# Shaping a nanobody against a WLM domain protein

The starting design is a 115-residue nanobody (VHH) set against a helix and nearby loops of a WLM domain-containing protein from Triticinae. The structures and binding effects described here all come from prediction, not measurement. Residues are numbered sequentially along each chain, without an antibody numbering scheme.

Target: MEVGDLHKVWEIRALKRKPEEPAARALLNRVAKQVQPIMRRRKWRVKVLSEFSPKNPRLLGLNVNRGVEVKLRLRRDGRDLDFIPYEEVLDTMLHELAHNARGPHDAQFYKLWDELRKTELIL

Starting design: QVQLVESGGGLVQAGGSLRLSCAASGFTISNANLYWYRQAPGKEREWVAAIISMVDALEYADSVKGRFTISRDNAKNTVYLQMNSLKPEDTAVYYCYVRGRGPYWGQGTQVTVSA

Predicted complex (target, then binder):
């Protein structure tokens, strides 16, 4: 751990019980690398970035305690071998990072999320 | 029809090297996730190395990092595993695995590393 750089993803965890764990880990690592500059600029931290597979199919991501853990769905519900496209996973990550600054889904939240999208997604 | 054919296995003394090949037909490997697995007698099949094309990454199991290198030649539609500094515990049947429209496995190639 480098001294003085606290605004990053500190640990990656993929689900070990799922097939093709190396692909899930690579996807999480790529997301973490891509959002590093935003996190540094905005002074955001994520202690653990993890894969999850919640029973609720509409739940794509979760931010626990403003960055203690950010959880991302990486595989389509019920299809463990069908990875969600990178850009969609990245968009979910940007949504969860916005929760480091804004708890409720209000106008300020959506403005922040849109700003992150313009920076990181292809336009 | 997808077909994977591994080759390059054999008997080698500890400290030696081998290069495994996996020739693919029936699909193009350039956009696929490509894996090598191995299975020692009496053990479960274990992952060794991968090319994760969707994010352009190479991944290795801890037991082989620094000794094995996965690569591909898109023109020959072939995946390689360069194995250096081989140890007796690397003895196994090595399988090529491709995730495309379904799980596809090769027939395997035997690698035996003698002390």
């Amino acid at each position: 751990m480098e001294v003085g750089d606290l605004h990053k993803v500190w640990e990656i965890r993929a689900l070990k019980r799922k097939p093709e764990e190396p692909a899930a880990r690579a996807l999480l690592n790529r997301v973490a690398k891509q959002v590093q500059p935003i996190m540094r600029r905005r002074k955001w931290r994520v202690k653990v970035l993890s894969e999850f597979s919640p029973k609720n199919p509409r739940l794509l991501g979760l931010n626990v305690n403003r960055g203690v853990e950010v959880k991302l769905r990486l595989r389509r519900d019920g299809r463990d071998l069908d990875f969600i496209p990178y850009e969609e996973v990245l968009d979910t990550m940007l949504h969860e990072l916005a929760h480091n600054a804004r708890g409720p889904h209000d106008a300020q939240f959506y403005k922040l999320w849109d700003e992150l999208r313009k920076t990181e997604l292809i336009l | 029809q997808v077909q994977l054919v591994e080759s390059g296995g054999g008997l080698v003394q500890a400290g030696g090297s081998l290069r495994l090949s996996c020739a693919a037909s029936g699909f193009t490997i350039s956009n696929a996730n490509l894996y090598w697995y191995r299975q020692a007698p009496g053990k479960e099949r274990e992952w060794v190395a991968a090319i994760i094309s969707m994010v352009d990454a190479l991944e290795y199991a801890d037991s082989v990092k620094g000794r094995f290198t996965i690569s591909r030649d898109n023109a020959k539609n072939t995946v390689y595993l360069q194995m250096n500094s081989l140890k007796p515990e690397d003895t196994a049947v090595y399988y090529c695995y491709v995730r495309g429209r379904g799980p596809y496995w090769g027939q395997g190639t035997q690698v035996t590393v003698s002390a």

The binder's Tyr35 (CDR1) and Tyr97 (CDR3) hydrogen-bond to Glu20, in a target loop. Arg99 (CDR3) forms a salt bridge with the same glutamate and rests against the target's Leu81. Framework residue Trp47 and the CDR2 residues Ile52, Met54 and Val55 cover the target helix from Pro22 to Arg30, with Met54 also reaching the target's Phe83. This is our first working design, the one against which changes are judged until a better one replaces it.

## Met54Ile

The binder's Met54 lies against the target's Ala23, Leu27 and Phe83. Computed against the working design, Met54Ile is strongly negative for binding.

No reliable pose emerges, so there are no new contacts to inspect. Isoleucine is also hydrophobic, but it is shorter and branches close to the backbone, so it may lack the reach and flexibility this spot needs. Met54 stays.

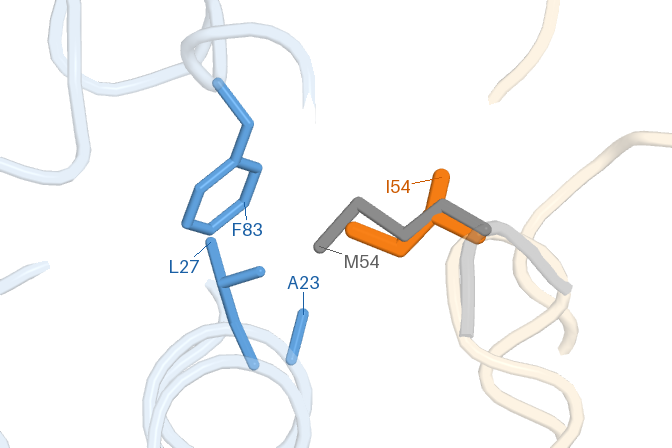
Met54Ile beside the target's Ala23, Leu27 and Phe83, with the old side chain in gray, the new one in orange and target residues in blue. Dashes in these pictures mark polar contacts in a single prediction; the description keeps to bonds found in a majority of the models.

## Asn33Asp + Tyr35His

In CDR1, Asn33 only grazes the target's Glu20 and Ala23, while Tyr35 packs against Glu20 and hydrogen-bonds to it. Asn33Asp + Tyr35His appears, in the prediction, to impair binding severely.

The model cannot place this binder with confidence. Aspartate would bring a negative charge near Glu20, and histidine may not reach as tyrosine does, but the two effects cannot be separated. Neither change is kept.

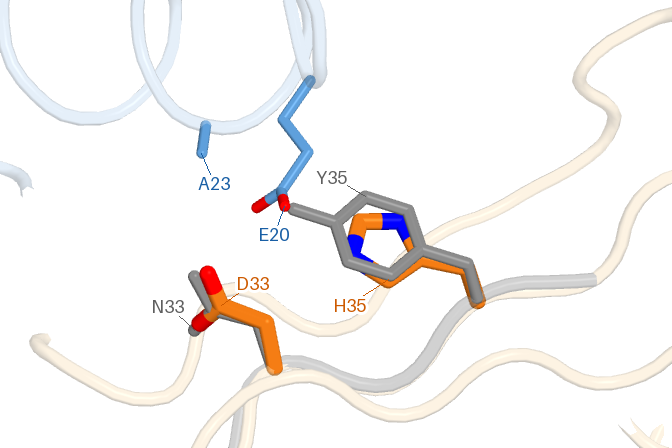
Asn33Asp + Tyr35His laid onto the earlier design's pose, near the target's Glu20 and Ala23.

## Tyr35Ile + Tyr97Phe

Both binder tyrosines pack against the target's Glu20 and hydrogen-bond to it. In the Tyr35Ile + Tyr97Phe mutant, predicted binding is greatly enhanced.

Both hydrogen bonds go, but both new residues still touch Glu20, and Ile35 also meets the target's Pro22. The binder's Trp47 now lies against the target's Glu21 and Arg25 and hydrogen-bonds to Glu21, while Val55 loses the target's Leu27. Closer seating around Trp47 may outweigh the lost bonds, although this design alone cannot credit either change. Both enter the working design.

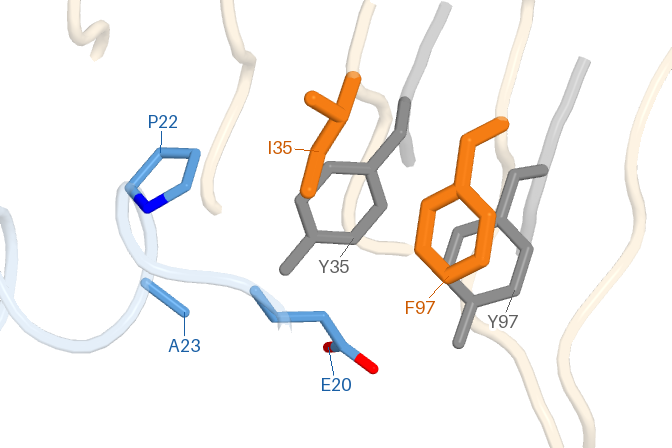
Tyr35Ile + Tyr97Phe with the target's Glu20, Pro22 and Ala23.

## Asn33Leu

The binder's Asn33 now just brushes the target's Ala23. Following Asn33Leu, modelled binding is reduced.

Leu33 packs against the target's Glu20 and Ala23, while the binder's Met54 loses Ala23. A nonpolar group beside a carboxylate can displace water without offering a hydrogen bond in return, which may explain the cost. Asn33 is retained.

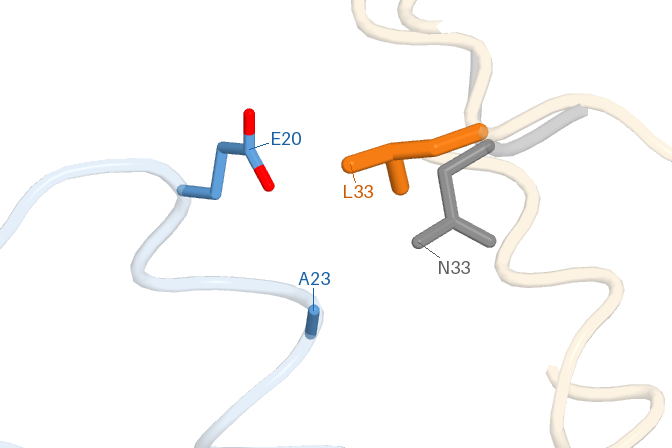
Asn33Leu next to the target's Glu20 and Ala23.

## Ile35Trp + Met54Val

The binder's Ile35 touches the target's Glu20 and Pro22, and Met54 spans Ala23, Leu27 and Phe83. Ile35Trp + Met54Val is predicted to strongly disfavor complex formation.

No dependable pose is found. Tryptophan could crowd position 35, and valine has the short, branched shape of the isoleucine that fares badly at 54. Either or both could be responsible, and the pair is dropped.

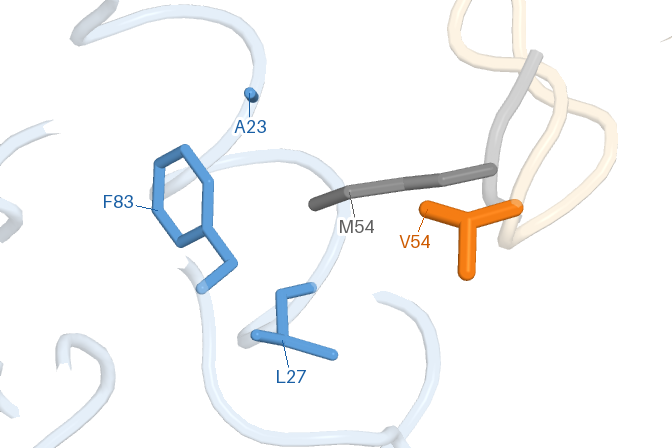
The Met54Val change with the target's Ala23, Leu27 and Phe83.

## Ile35Tyr + Met54Ile

The same binder residues change here: Ile35, on the target's Glu20 and Pro22, and Met54, on Ala23, Leu27 and Phe83. Looking at Ile35Tyr + Met54Ile, the computed verdict is highly unfavorable.

Tyr35 hydrogen-bonds to Glu20, as does the binder's Asn33, and Val55 regains the target's Leu27. However, Ile54 reaches only Phe83, and Trp47 loses the target's Glu21 and Arg25. The added hydrogen bonds seem not to repay those losses, though the blame cannot be divided. The working design stands.

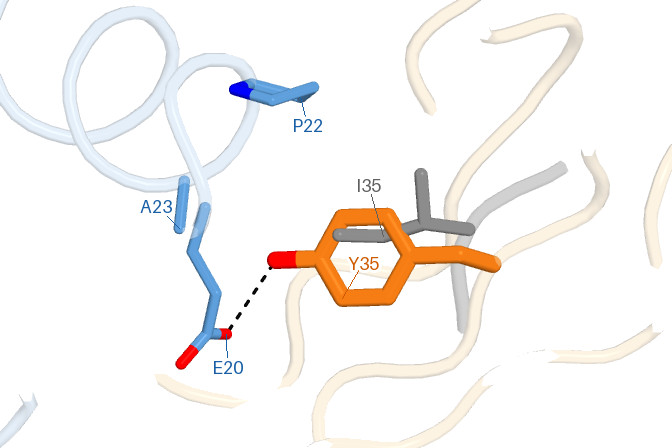
The Ile35Tyr change with the target's Glu20, Pro22 and Ala23.

## Ile52Leu

The binder's Ile52 sits on the target helix at Pro22, Ala23 and Ala26. Compared with the working design, Ile52Leu is computed to be sharply negative for binding.

The pose becomes too uncertain to interpret. Leucine has the same atoms as isoleucine but branches farther from the backbone, and this surface of small side chains may fit best against a residue that branches early, at the beta carbon. Ile52 remains.

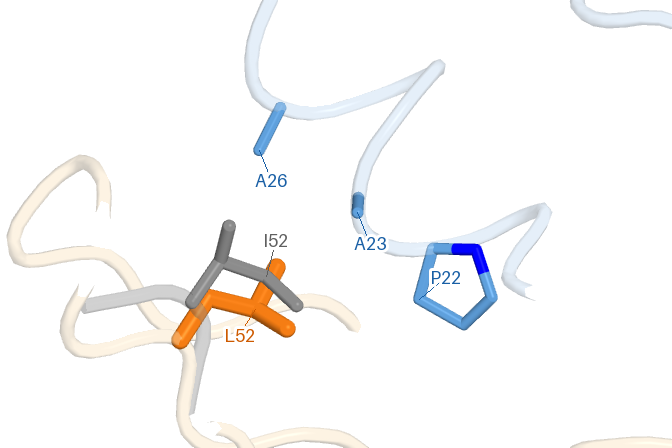
Ile52Leu facing the target's Pro22, Ala23 and Ala26.

## Glu59Leu

In the working design, Glu59 of CDR2 lies along the target's Pro22, Arg25 and Ala26. It forms a salt bridge with Arg25 and hydrogen-bonds to Asn29 and the Ala26 backbone. Glu59Leu appears to weaken binding in the model.

Leu59 keeps the packing but none of the polar interactions, which probably accounts for the decline. The binder's Trp47 also loses Arg25, while Arg99 gains a hydrogen bond to the backbone of the target's Leu81. Glu59 is kept.

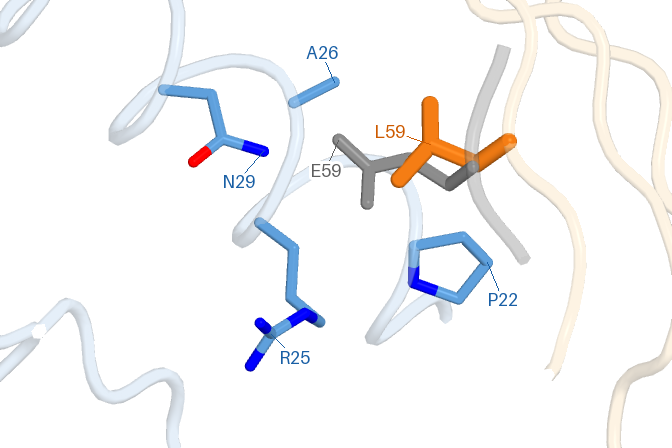
Glu59Leu with the target's Pro22, Arg25, Ala26 and Asn29.

## Gly102Glu

Gly102, in the binder's CDR3, has no lasting contact with the target. The Gly102Glu mutant shows enhanced predicted binding.

Glu102 makes no lasting contact either. Elsewhere, the binder's Asn33 gains a hydrogen bond to the target's Glu20, and Met54 loses the target's Ala23. Replacing glycine might restrain the loop, but the contacts offer no clear explanation. Glu102 joins Ile35 and Phe97 in the working design.

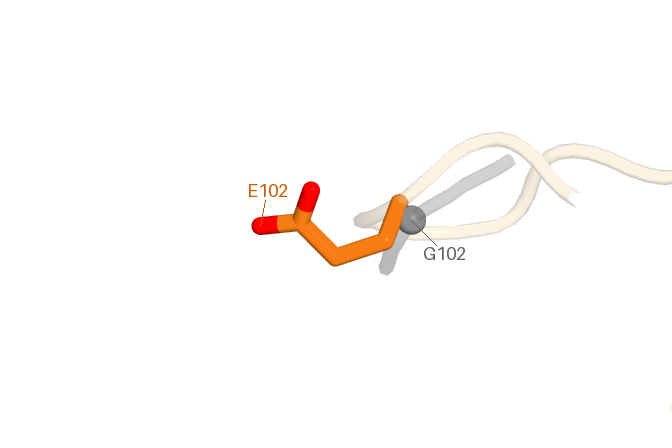
Gly102Glu, with no target residue near enough to be drawn.

## Ile35Tyr

The binder's Ile35, which rests on the target's Glu20 and Pro22, now changes on its own. Following Ile35Tyr, computed binding is reduced.

Tyr35 keeps both contacts and hydrogen-bonds to Glu20, and Val55 picks up the target's Leu27. Yet Trp47 again loses the target's Glu21 and Arg25. The ring probably keeps the framework from seating against the helix, so a hydrogen bond gained in one place costs contacts in another. Ile35 stays.

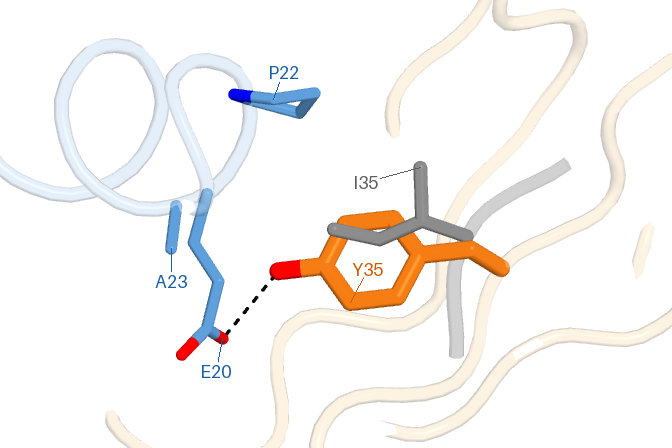
Ile35Tyr beside the target's Glu20, Pro22 and Ala23.

## Val55Phe

The binder's Val55 touches the target's Ala26 and Arg30. Val55Phe is predicted to leave complex formation essentially unaffected.

Phe55 keeps those contacts and extends to the target's Leu27 and Tyr86, while the binder's Tyr37 gains a hydrogen bond to the Glu20 backbone. In exchange, Met54 loses the target's Phe83, and Glu59 loses its packing against Arg25 and its bond to the Ala26 backbone. Gains and losses seem to cancel, and Val55 is retained.

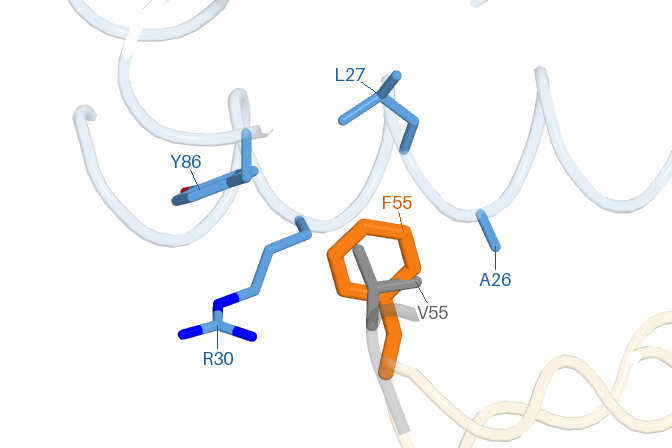
Val55Phe with the target's Ala26, Leu27, Arg30 and Tyr86.

## Phe97Tyr

The binder's Phe97 lies against the target's Glu20 without bonding to it. For Phe97Tyr, the predicted verdict is favorable.

The restored hydroxyl hydrogen-bonds to Glu20 while the ring keeps its contact. Unlike tyrosine at 35, it costs nothing elsewhere, which likely explains the benefit. This also suggests that Ile35 drives the earlier gain from Tyr35Ile + Tyr97Phe. The working design takes Tyr97 and keeps Ile35 and Glu102.

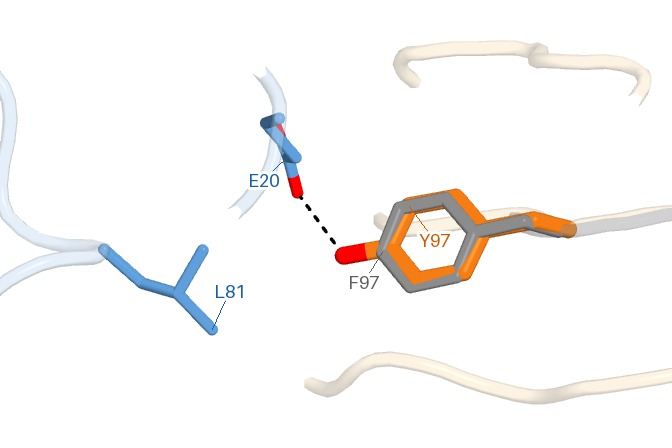
Phe97Tyr near the target's Glu20 and Leu81.

## Ile52Val

The binder's Ile52 still covers the target's Pro22, Ala23 and Ala26. Set against the working design, Ile52Val is computed to be about flat for binding.

Val52 lets go of Pro22 but holds both alanines. Valine shares the beta branch that leucine lacks, supporting the idea that shape matters more here than size. With no clear gain, Ile52 stays.

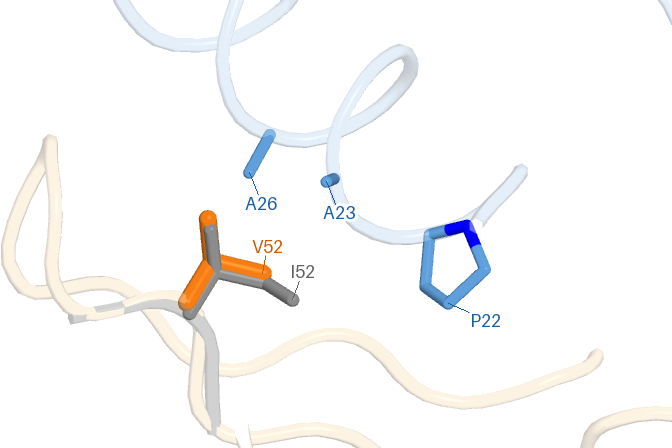
Ile52Val against the target's Pro22, Ala23 and Ala26.

## Glu59Gln

The binder's Glu59 packs along the target's Pro22, Arg25 and Ala26, pairing its charge with Arg25 and hydrogen-bonding to Asn29. Glu59Gln appears to impair modelled binding greatly.

The binder shifts to a different pose, in which Gln59 has no stable target contact. Glutamine and leucine both remove the charge and both fare worse, so the salt bridge probably helps anchor the interface. The contacts do not explain why glutamine is the more disruptive. Glu59 remains.

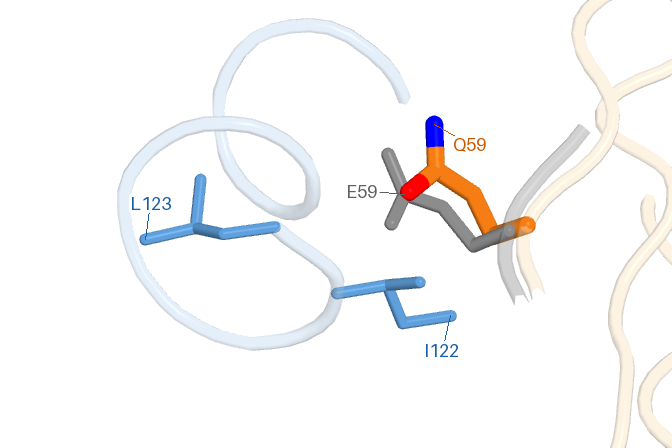
Glu59Gln with the old binder laid onto the new pose, alongside the target's Ile122 and Leu123.

## Ile35Leu

The binder's Ile35 sits against the target's Glu20 and Pro22. In the Ile35Leu mutant, predicted binding is diminished.

Leu35 touches the same residues, so the contacts alone do not account for the drop. Since tyrosine also falls short, the site may depend on isoleucine's particular compact shape. Ile35 is kept.

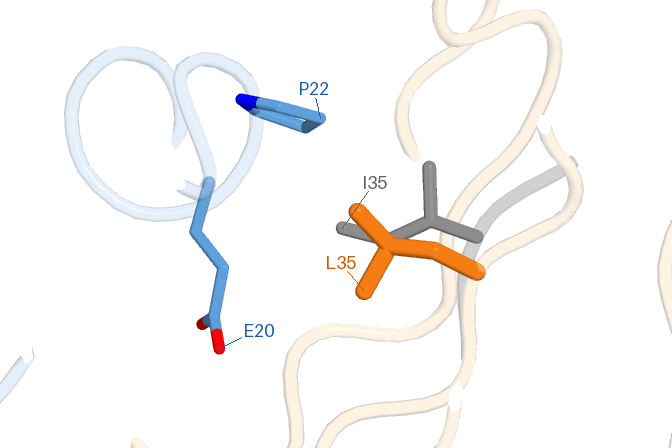
Ile35Leu with the target's Glu20 and Pro22.

## Asn33His

The binder's Asn33 hydrogen-bonds to the target's Glu20. Following Asn33His, computed binding is about the same.

His33 preserves that bond and touches the target's Phe83, while Met54 regains the target's Ala23. The added packing brings no clear benefit. Histidine can donate a hydrogen bond as asparagine does, which may be why it is tolerated where leucine is not. Asn33 stays.

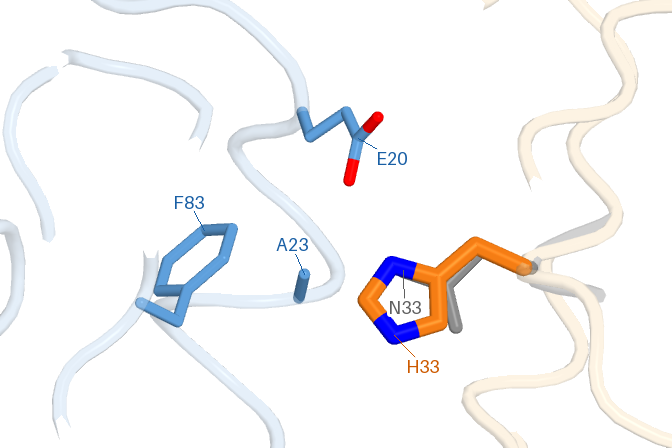
Asn33His with the target's Glu20, Ala23 and Phe83.

## The final design and what this target wants

The best design overall differs from the start by Tyr35Ile + Gly102Glu, with position 97 back at tyrosine. It is predicted to bind far better than the starting design, and its interface is modelled with confidence.

Final design: QVQLVESGGGLVQAGGSLRLSCAASGFTISNANLIWYRQAPGKEREWVAAIISMVDALEYADSVKGRFTISRDNAKNTVYLQMNSLKPEDTAVYYCYVRGREPYWGQGTQVTVSA

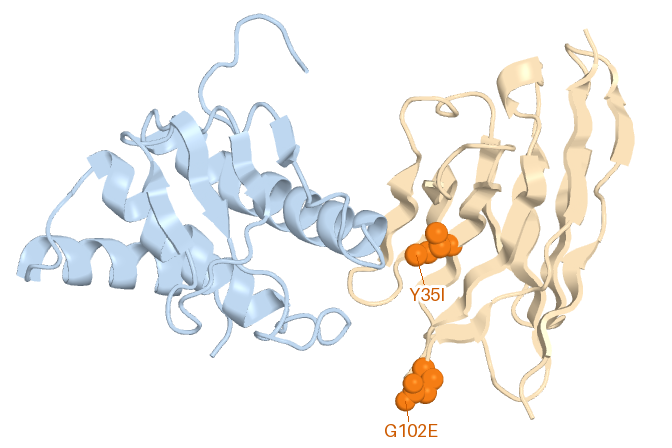
The whole final complex, with the target in pale blue, the binder in pale orange and the side chains that differ from the start as orange spheres.

Around the target's Glu20, the predictions favor polar partners: tyrosine at binder position 97 and a hydrogen-bond donor, asparagine or histidine, at 33. Arg99 supplies a salt bridge, though it is never varied. At 35 they favor isoleucine, which touches Glu20 and Pro22 and seems to let Trp47 settle against the target's Glu21 and Arg25.

Along the target helix, they favor a beta-branched residue, isoleucine or valine, at binder position 52, and glutamate at 59 to meet the target's Arg25 and Asn29. Methionine is preferred at 54, where it reaches the target's Phe83. Position 55 accepts valine or phenylalanine, and glutamate is favored over glycine at 102 for reasons that remain unclear.

The predictions argue against leucine at 33, 35 or 52, tyrosine at 35, isoleucine at 54, and removing the charge at 59. Asp33, His35, Trp35 and Val54 appear only in poorly performing pairs, so their individual effects are unresolved. Throughout, an added contact is worth judging by what it costs the neighboring residues.